Reading the interface of a nanobody against a Theileria orientalis protein

An arginine on one of the target's strands, surrounded by binder glutamates in the starting model, was the most distinctive residue of this site. The target was the ribosomal protein/NADH dehydrogenase domain-containing protein of Theileria orientalis, or possibly one domain of it, and the binder was a nanobody (VHH). Structures and binding outcomes alike were computed predictions, and nothing was measured.

Target sequence: MIHPRRLDRIIHASPLSLKYISKVTLRFSNENKLAKSFVRDYFPLMAHENPHIQFHNKCVENKPEHCVIHLEDGSSRVFNLRFYLYPQQLMQRILDLNDD

Starting nanobody: QVQLVESGGGLVQAGGSLRLSCAASGRTSSIYLMGWFRQAQGKEREFVATILVGYDDTYYTNSVKGRFTISRDDATNTVYLQMNSLKPEDTAIYYCAARKGFPEISTSDPSEVDYWGQGTQVTVSS

Numbering runs sequentially along each chain and follows no antibody scheme. The arginine was target R77. Binder CDR3 ran alongside it, pairing backbone to backbone with target S76, V78 and N80, while CDR2 reached target R27, P64, H66 and V68. All mutations were in the binder, and each design was compared with the parent sequence, meaning the best one up to that point.

The predicted binding verdict for G101Y, in CDR3, was no real change. The glycine had made no consistent contact, whereas the tyrosine lay against target N80. Binder L52 meanwhile lost touch with target V78, so gain and loss may have cancelled. The parent sequence stayed.

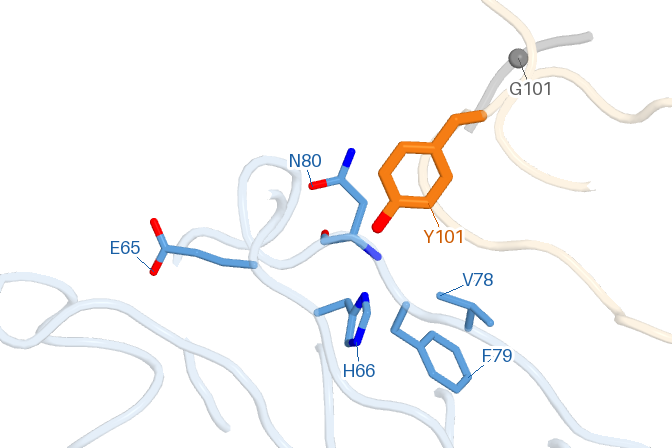
G101Y near target H66, V78 and N80, with the old side chain gray, the new one orange and target residues blue. Here and below, any dashes link polar atoms that lie close in one sampled model; the text goes by what most predictions agree on, which may be fewer bonds.

E104V/T107S, both in CDR3, was predicted to make the binder less potent and was dropped. Binder E104 had formed salt bridges with target R77 and R93, while valine kept only the contact with target F79. Serine reproduced the threonine's hydrogen bonds to target S76. The lost charge was the likelier cause, although neither mutation was tested alone.

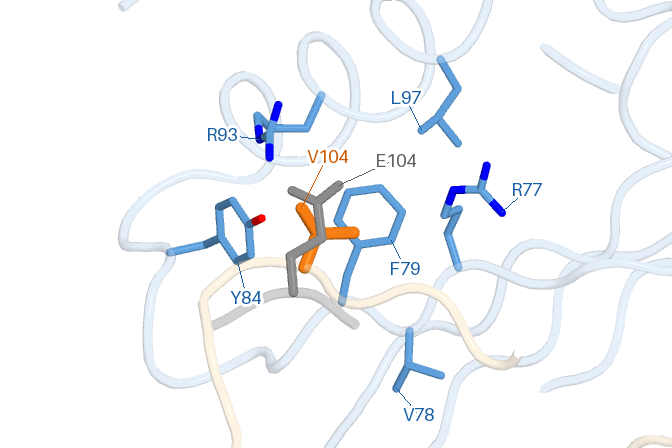
E104V with target R77, F79 and R93.

With Y59N in CDR2, the binder appeared to outbind the parent sequence in the model. The tyrosine had rested on target V68 and S76, and the smaller asparagine hydrogen-bonded to S76 instead. Binder framework residues F47 and Y60 gained contacts with target G74, and binder G54 with target K63. Removing the ring plausibly let the surfaces settle together, outweighing a lost salt bridge from binder E112 to target R77. This became the parent sequence.

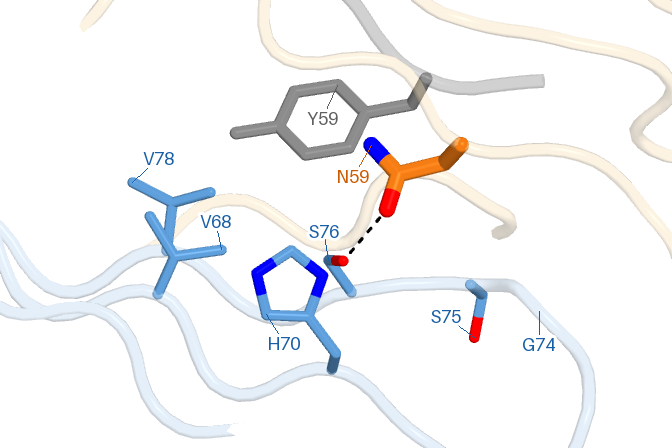
Y59N with target V68, G74 and S76.

The predicted effect of I105V, in CDR3, was strongly unfavorable, so isoleucine stayed. Both residues made the same backbone hydrogen bond with target V78, and the contacts did not explain why removing one carbon cost so much.

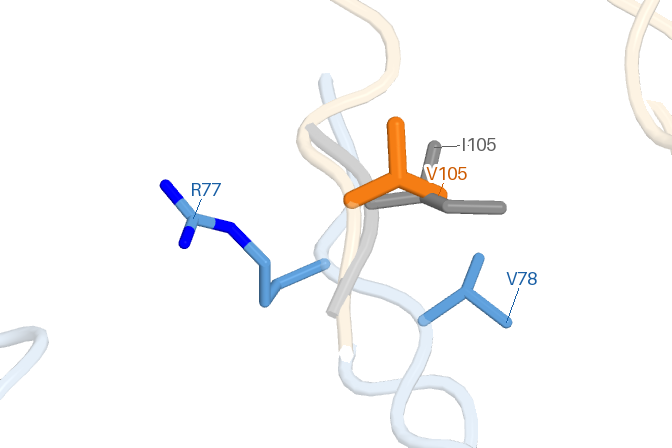
I105V beside target R77 and V78.

Introducing N59F/S108Y brought a steep decline in predicted binding, and the pair was discarded. Phenylalanine traded the hydrogen bond to target S76 for contact with target V68, H70 and S76. In CDR3, where serine had only grazed target S75, tyrosine covered S75 and S76 and hydrogen-bonded to target R77. However, binder F47 and G54 lost their contacts, suggesting that added bulk at one or both positions held the surfaces apart.

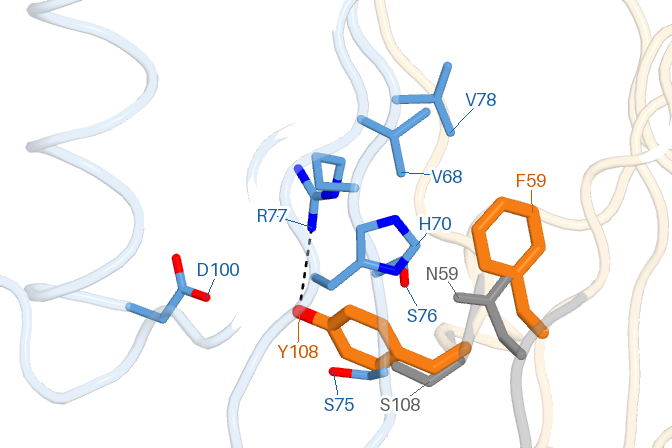
N59F/S108Y among target V68, H70, S75, S76 and R77.

For P103R, in CDR3, the computed verdict was that binding held steady. Arginine kept the proline's backbone bond to target N80 and its contact with target F83, and added a hydrogen bond to the F83 backbone. Binder Y60 lost its bond to target G74. The position evidently tolerated a very different side chain, but the parent sequence was unchanged.

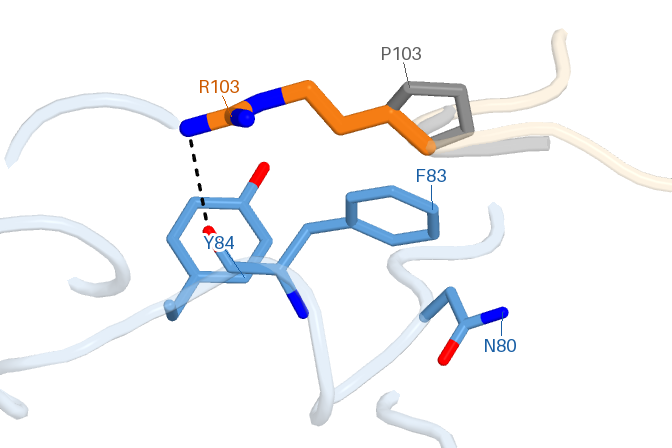
P103R with target N80, F83 and Y84.

D57E/E104D was expected to leave the binder much less potent and was not kept. In CDR2, the longer E57 preserved the salt bridge to target R27 and reached target V68 and H70. The shorter D104 held target F79 and R93 but no longer reached R77, and binder Y60 lost target G74. Both charges were conserved, so side-chain length probably mattered at one position or both.

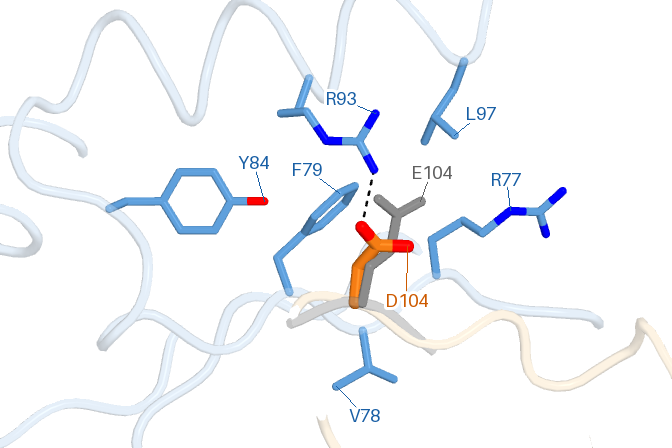
E104D with target R77, F79 and R93.

With I105W in place, the binder was predicted to fall far short of the parent sequence, which stayed. Isoleucine had paired its backbone with target V78, but the tryptophan variant could not be placed reliably, leaving no contacts to interpret. Given the valine result, this position seemed sensitive to size in both directions.

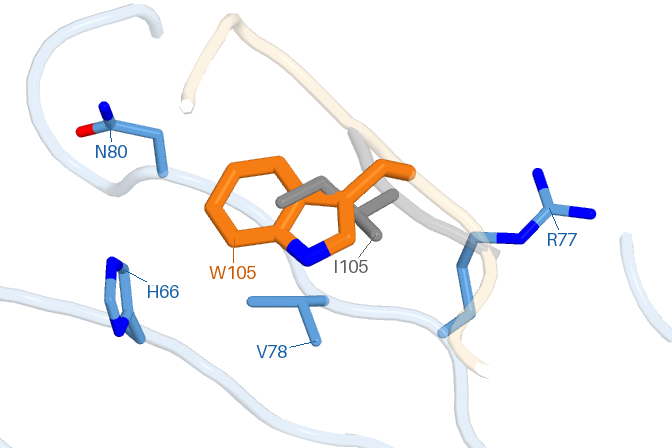
I105W near target H66, R77, V78 and N80.

Y55F/P103R had a favorable predicted effect and became the parent sequence. In CDR2, phenylalanine kept the tyrosine's contacts with target R27, K63, P64 and H66, giving up the hydrogen bond to the P64 backbone. R103 again bonded to the target F83 backbone and now touched Y84, while binder E104 gained a hydrogen bond to target Y84. Since P103R alone had been neutral on the same parent, the gain pointed to Y55F, alone or in cooperation with the arginine. The ring apparently mattered more than its hydroxyl.

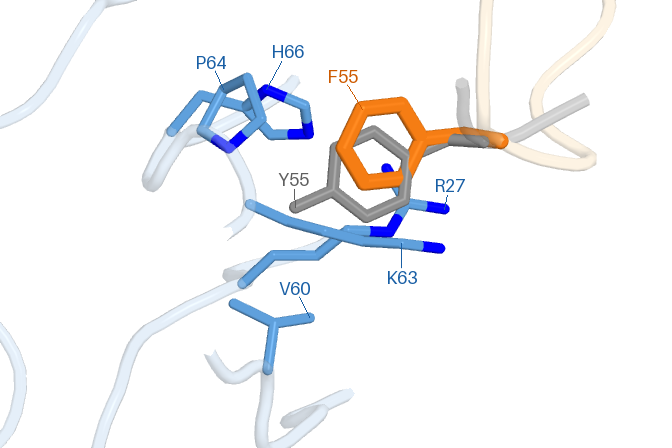
Y55F with target R27, K63, P64 and H66.

Introducing S106K in CDR3 lowered predicted binding, so serine stayed. Both residues touched target R77, but lysine put a positive charge next to the arginine's own, making repulsion a reasonable explanation. Binder F47 also lost target G74 and S75, and Y32 in CDR1 lost target V78.

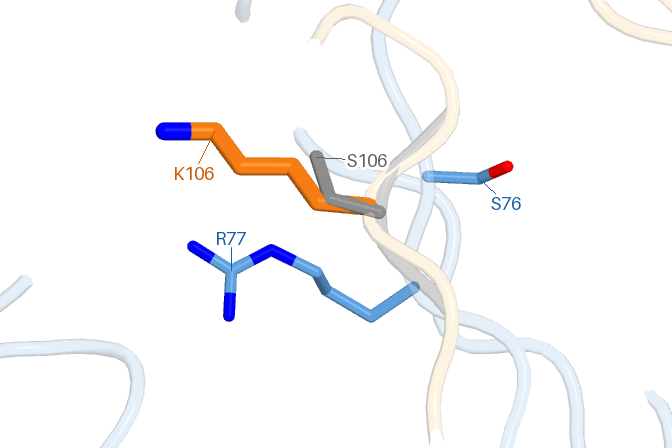
S106K beside target S76 and R77.

The modelled verdict on F55L/S106E was much weaker binding, and it was set aside. Leucine retained target K63 and H66 but lost R27 and P64, which the ring had covered. Glutamate added a salt bridge to target R77 where serine had simply touched it. Binder Y32 and F47 also lost contacts. An attractive charge pair was not enough here, though its own effect could not be separated from the leucine's.

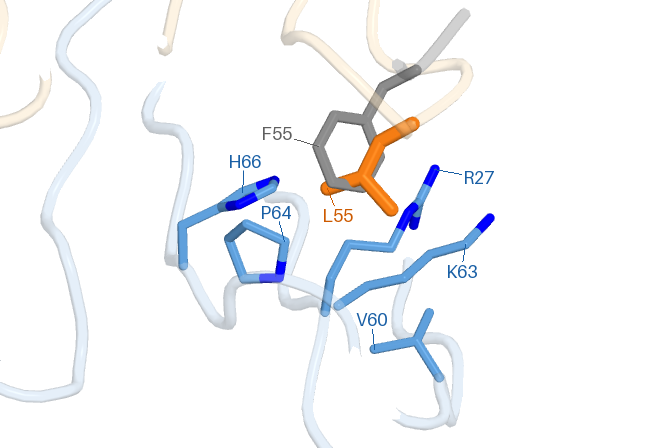
F55L with target R27, K63, P64 and H66.

L52N/F55Y, both in CDR2, was predicted to reduce potency sharply and went no further. Binder L52 had leaned on target V78, whereas the polar asparagine found no lasting partner. Tyrosine regained the hydrogen bond to the target P64 backbone but lost H66. Giving up a hydrophobic contact and restoring the hydroxyl could both have contributed.

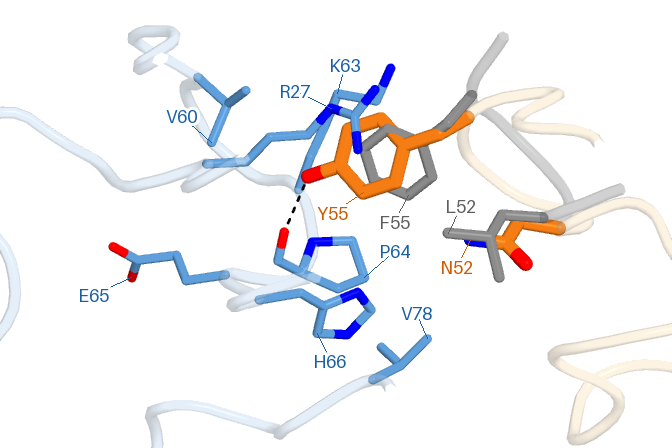
L52N/F55Y with target R27, P64, H66 and V78.

With F55W/F102T, the binder appeared to underperform the parent sequence in the model and did not replace it. Tryptophan kept the phenylalanine's partners and added target V60. In CDR3, both F102 and T102 only brushed target N80 and F83. Binder Y32 lost target V78 and binder Y60 lost target G74, so either the larger ring at 55 or the missing ring at 102 may have shifted the fit.

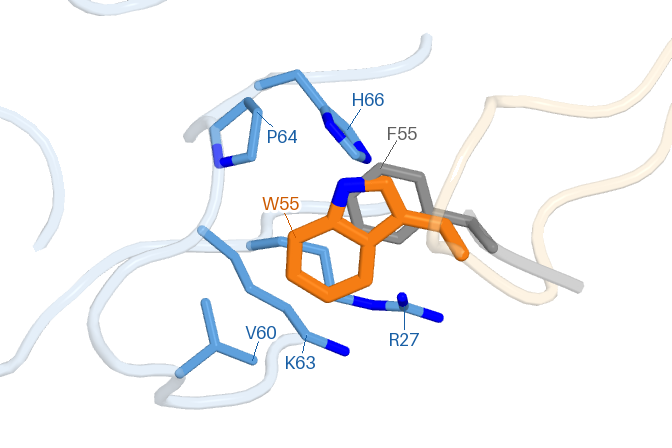
F55W with target R27, V60, K63, P64 and H66.

The computed effect of D57Y was strongly unfavorable, and aspartate was retained. It had made a salt bridge with target R27 and a hydrogen bond to target H70. With tyrosine, the model found no dependable binding arrangement. A small acid probably suited this spot in both charge and size.

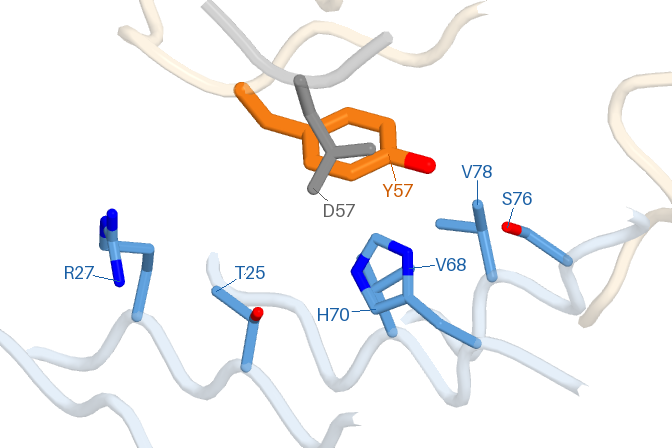
D57Y near target R27, V68 and H70.

Introducing N59Y/R103F produced a large drop in predicted binding, and neither mutation was kept. Tyrosine replaced the hydrogen bond to target S76 with contacts to V68, H70 and S76, and binder F47 again lost target G74. F103 kept target N80 and F83 but lost Y84 and the bond to the F83 backbone. The result fitted the earlier trouble with rings at 59, although R103F may have shared the blame.

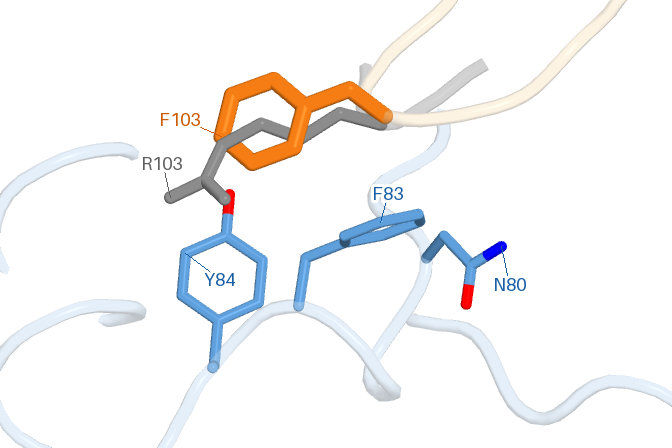
R103F with target N80, F83 and Y84.

For F55L/I105F, the predicted verdict was far weaker binding, leaving the parent sequence in place. Leucine held target R27 and H66 but lost K63 and P64. F105 kept the backbone bond to target V78 and added side-chain contact there, while binder Y32 lost target H66 and V78. Both positions had already featured in poor designs, so either could have been responsible.

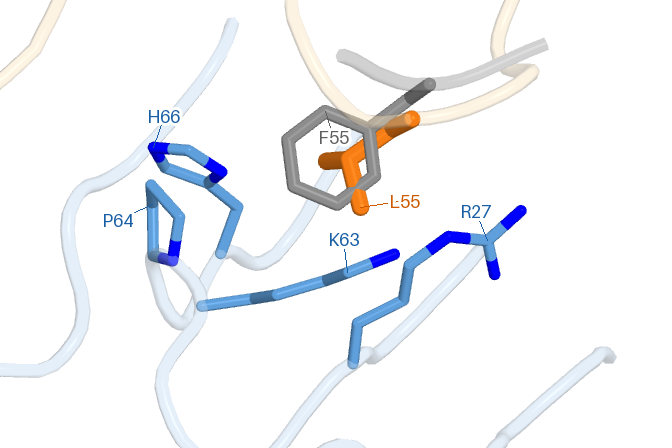
F55L beside target R27, K63, P64 and H66.

E104I/T107I was expected to make the binder far less potent and was rejected. In this parent, binder E104 had engaged target F79, Y84 and R93, and binder T107 had hydrogen-bonded to the target S76 backbone. The variant yielded no trustworthy complex. Isoleucine side chains offer neither charge nor hydrogen bonds, which was a plausible cause.

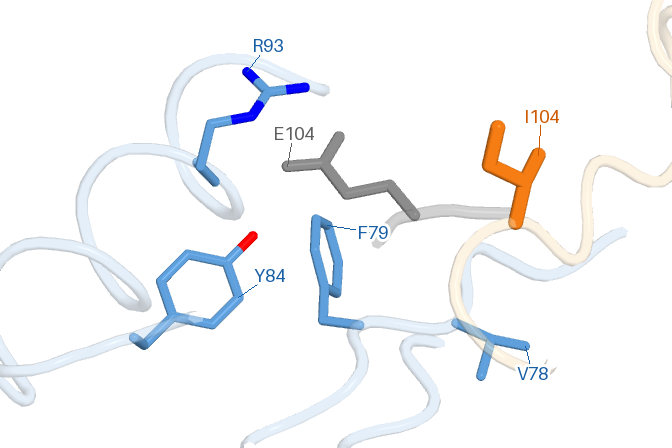
E104I, with the variant laid onto the earlier design's pose, near target F79, Y84 and R93.

With G101Y/S106L, the binder was predicted to outbind the parent sequence, and it took over that role. Where glycine had offered no stable contact, tyrosine hydrogen-bonded to target N80 and lay against F83. Leucine kept the serine's contact with target R77, perhaps suiting the arginine's nonpolar stem. Binder F102 gained target H66, V78 and N80, as binder Y32 and L52 let go of V78. G101Y had been neutral alone, but on an earlier parent, so the credit could not be assigned.

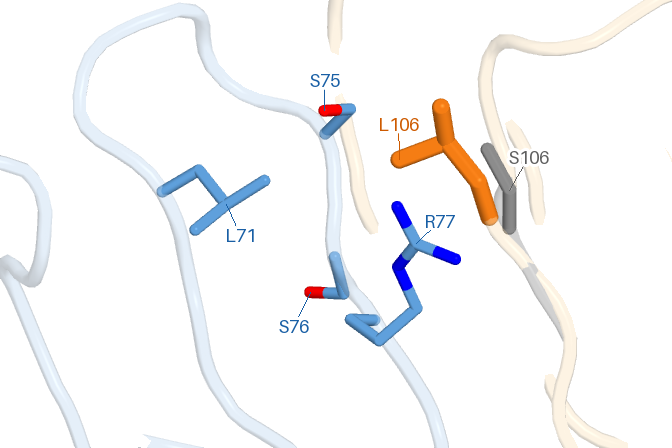
S106L with target S75, S76 and R77.

R103V/L106R had an unfavorable predicted effect and was not adopted. Valine preserved the contacts with target N80 and F83, while R106 still touched target R77 but brought a like charge close to it. Binder Y101 lost its hydrogen bond to target N80, and binder F102 lost target H66. The echo of S106K made repulsion the leading suspect.

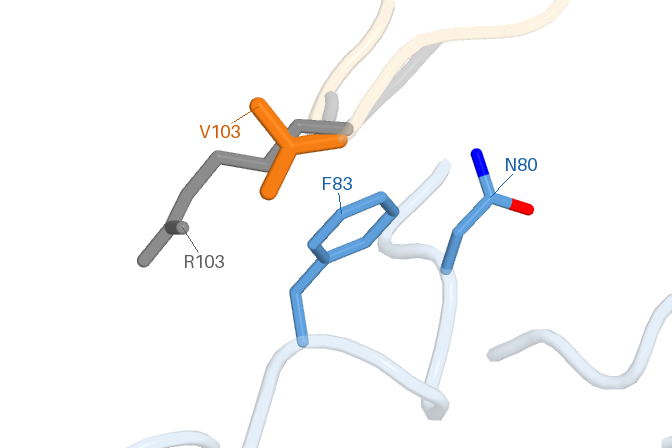
R103V with target N80 and F83.

The best design overall was therefore Y55F/Y59N/G101Y/P103R/S106L, which had a confidently modelled interface and was predicted to bind far better than the starting nanobody.

Final sequence: QVQLVESGGGLVQAGGSLRLSCAASGRTSSIYLMGWFRQAQGKEREFVATILVGFDDTNYTNSVKGRFTISRDDATNTVYLQMNSLKPEDTAIYYCAARKYFREILTSDPSEVDYWGQGTQVTVSS

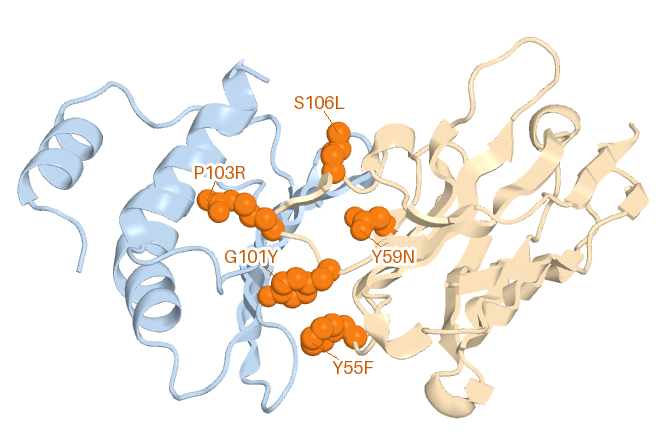
The whole final complex, with the target pale blue, the binder pale orange and side chains that differ from the start as orange spheres.

For this target, the predictions favored a CDR3 whose backbone at 103, 105 and 107 paired with target N80, V78 and S76. Along that stretch they favored isoleucine at 105, threonine at 107 and glutamate at 104, whose salt bridge to target R93 persisted through every parent sequence while the one to R77 came and went. Position 103 accepted proline or arginine. Tyrosine at 101 and leucine at 106 were favored as a pair, with F102 settling against target H66 and V78. In CDR2, the preferred residues were phenylalanine at 55 against target R27, K63 and P64, aspartate at 57 opposite R27, and a small, polar asparagine at 59 by S76, which seemed to let the framework reach target G74.

The predictions argued against a positive charge at 106, rings at 57 or 59, and resizing 105. They also disfavored leucine at 55 and replacing E104, although that evidence came only from paired mutations. Extra contacts at a mutated residue were a poor guide by themselves, since several such designs lost contacts elsewhere and were predicted to bind worse.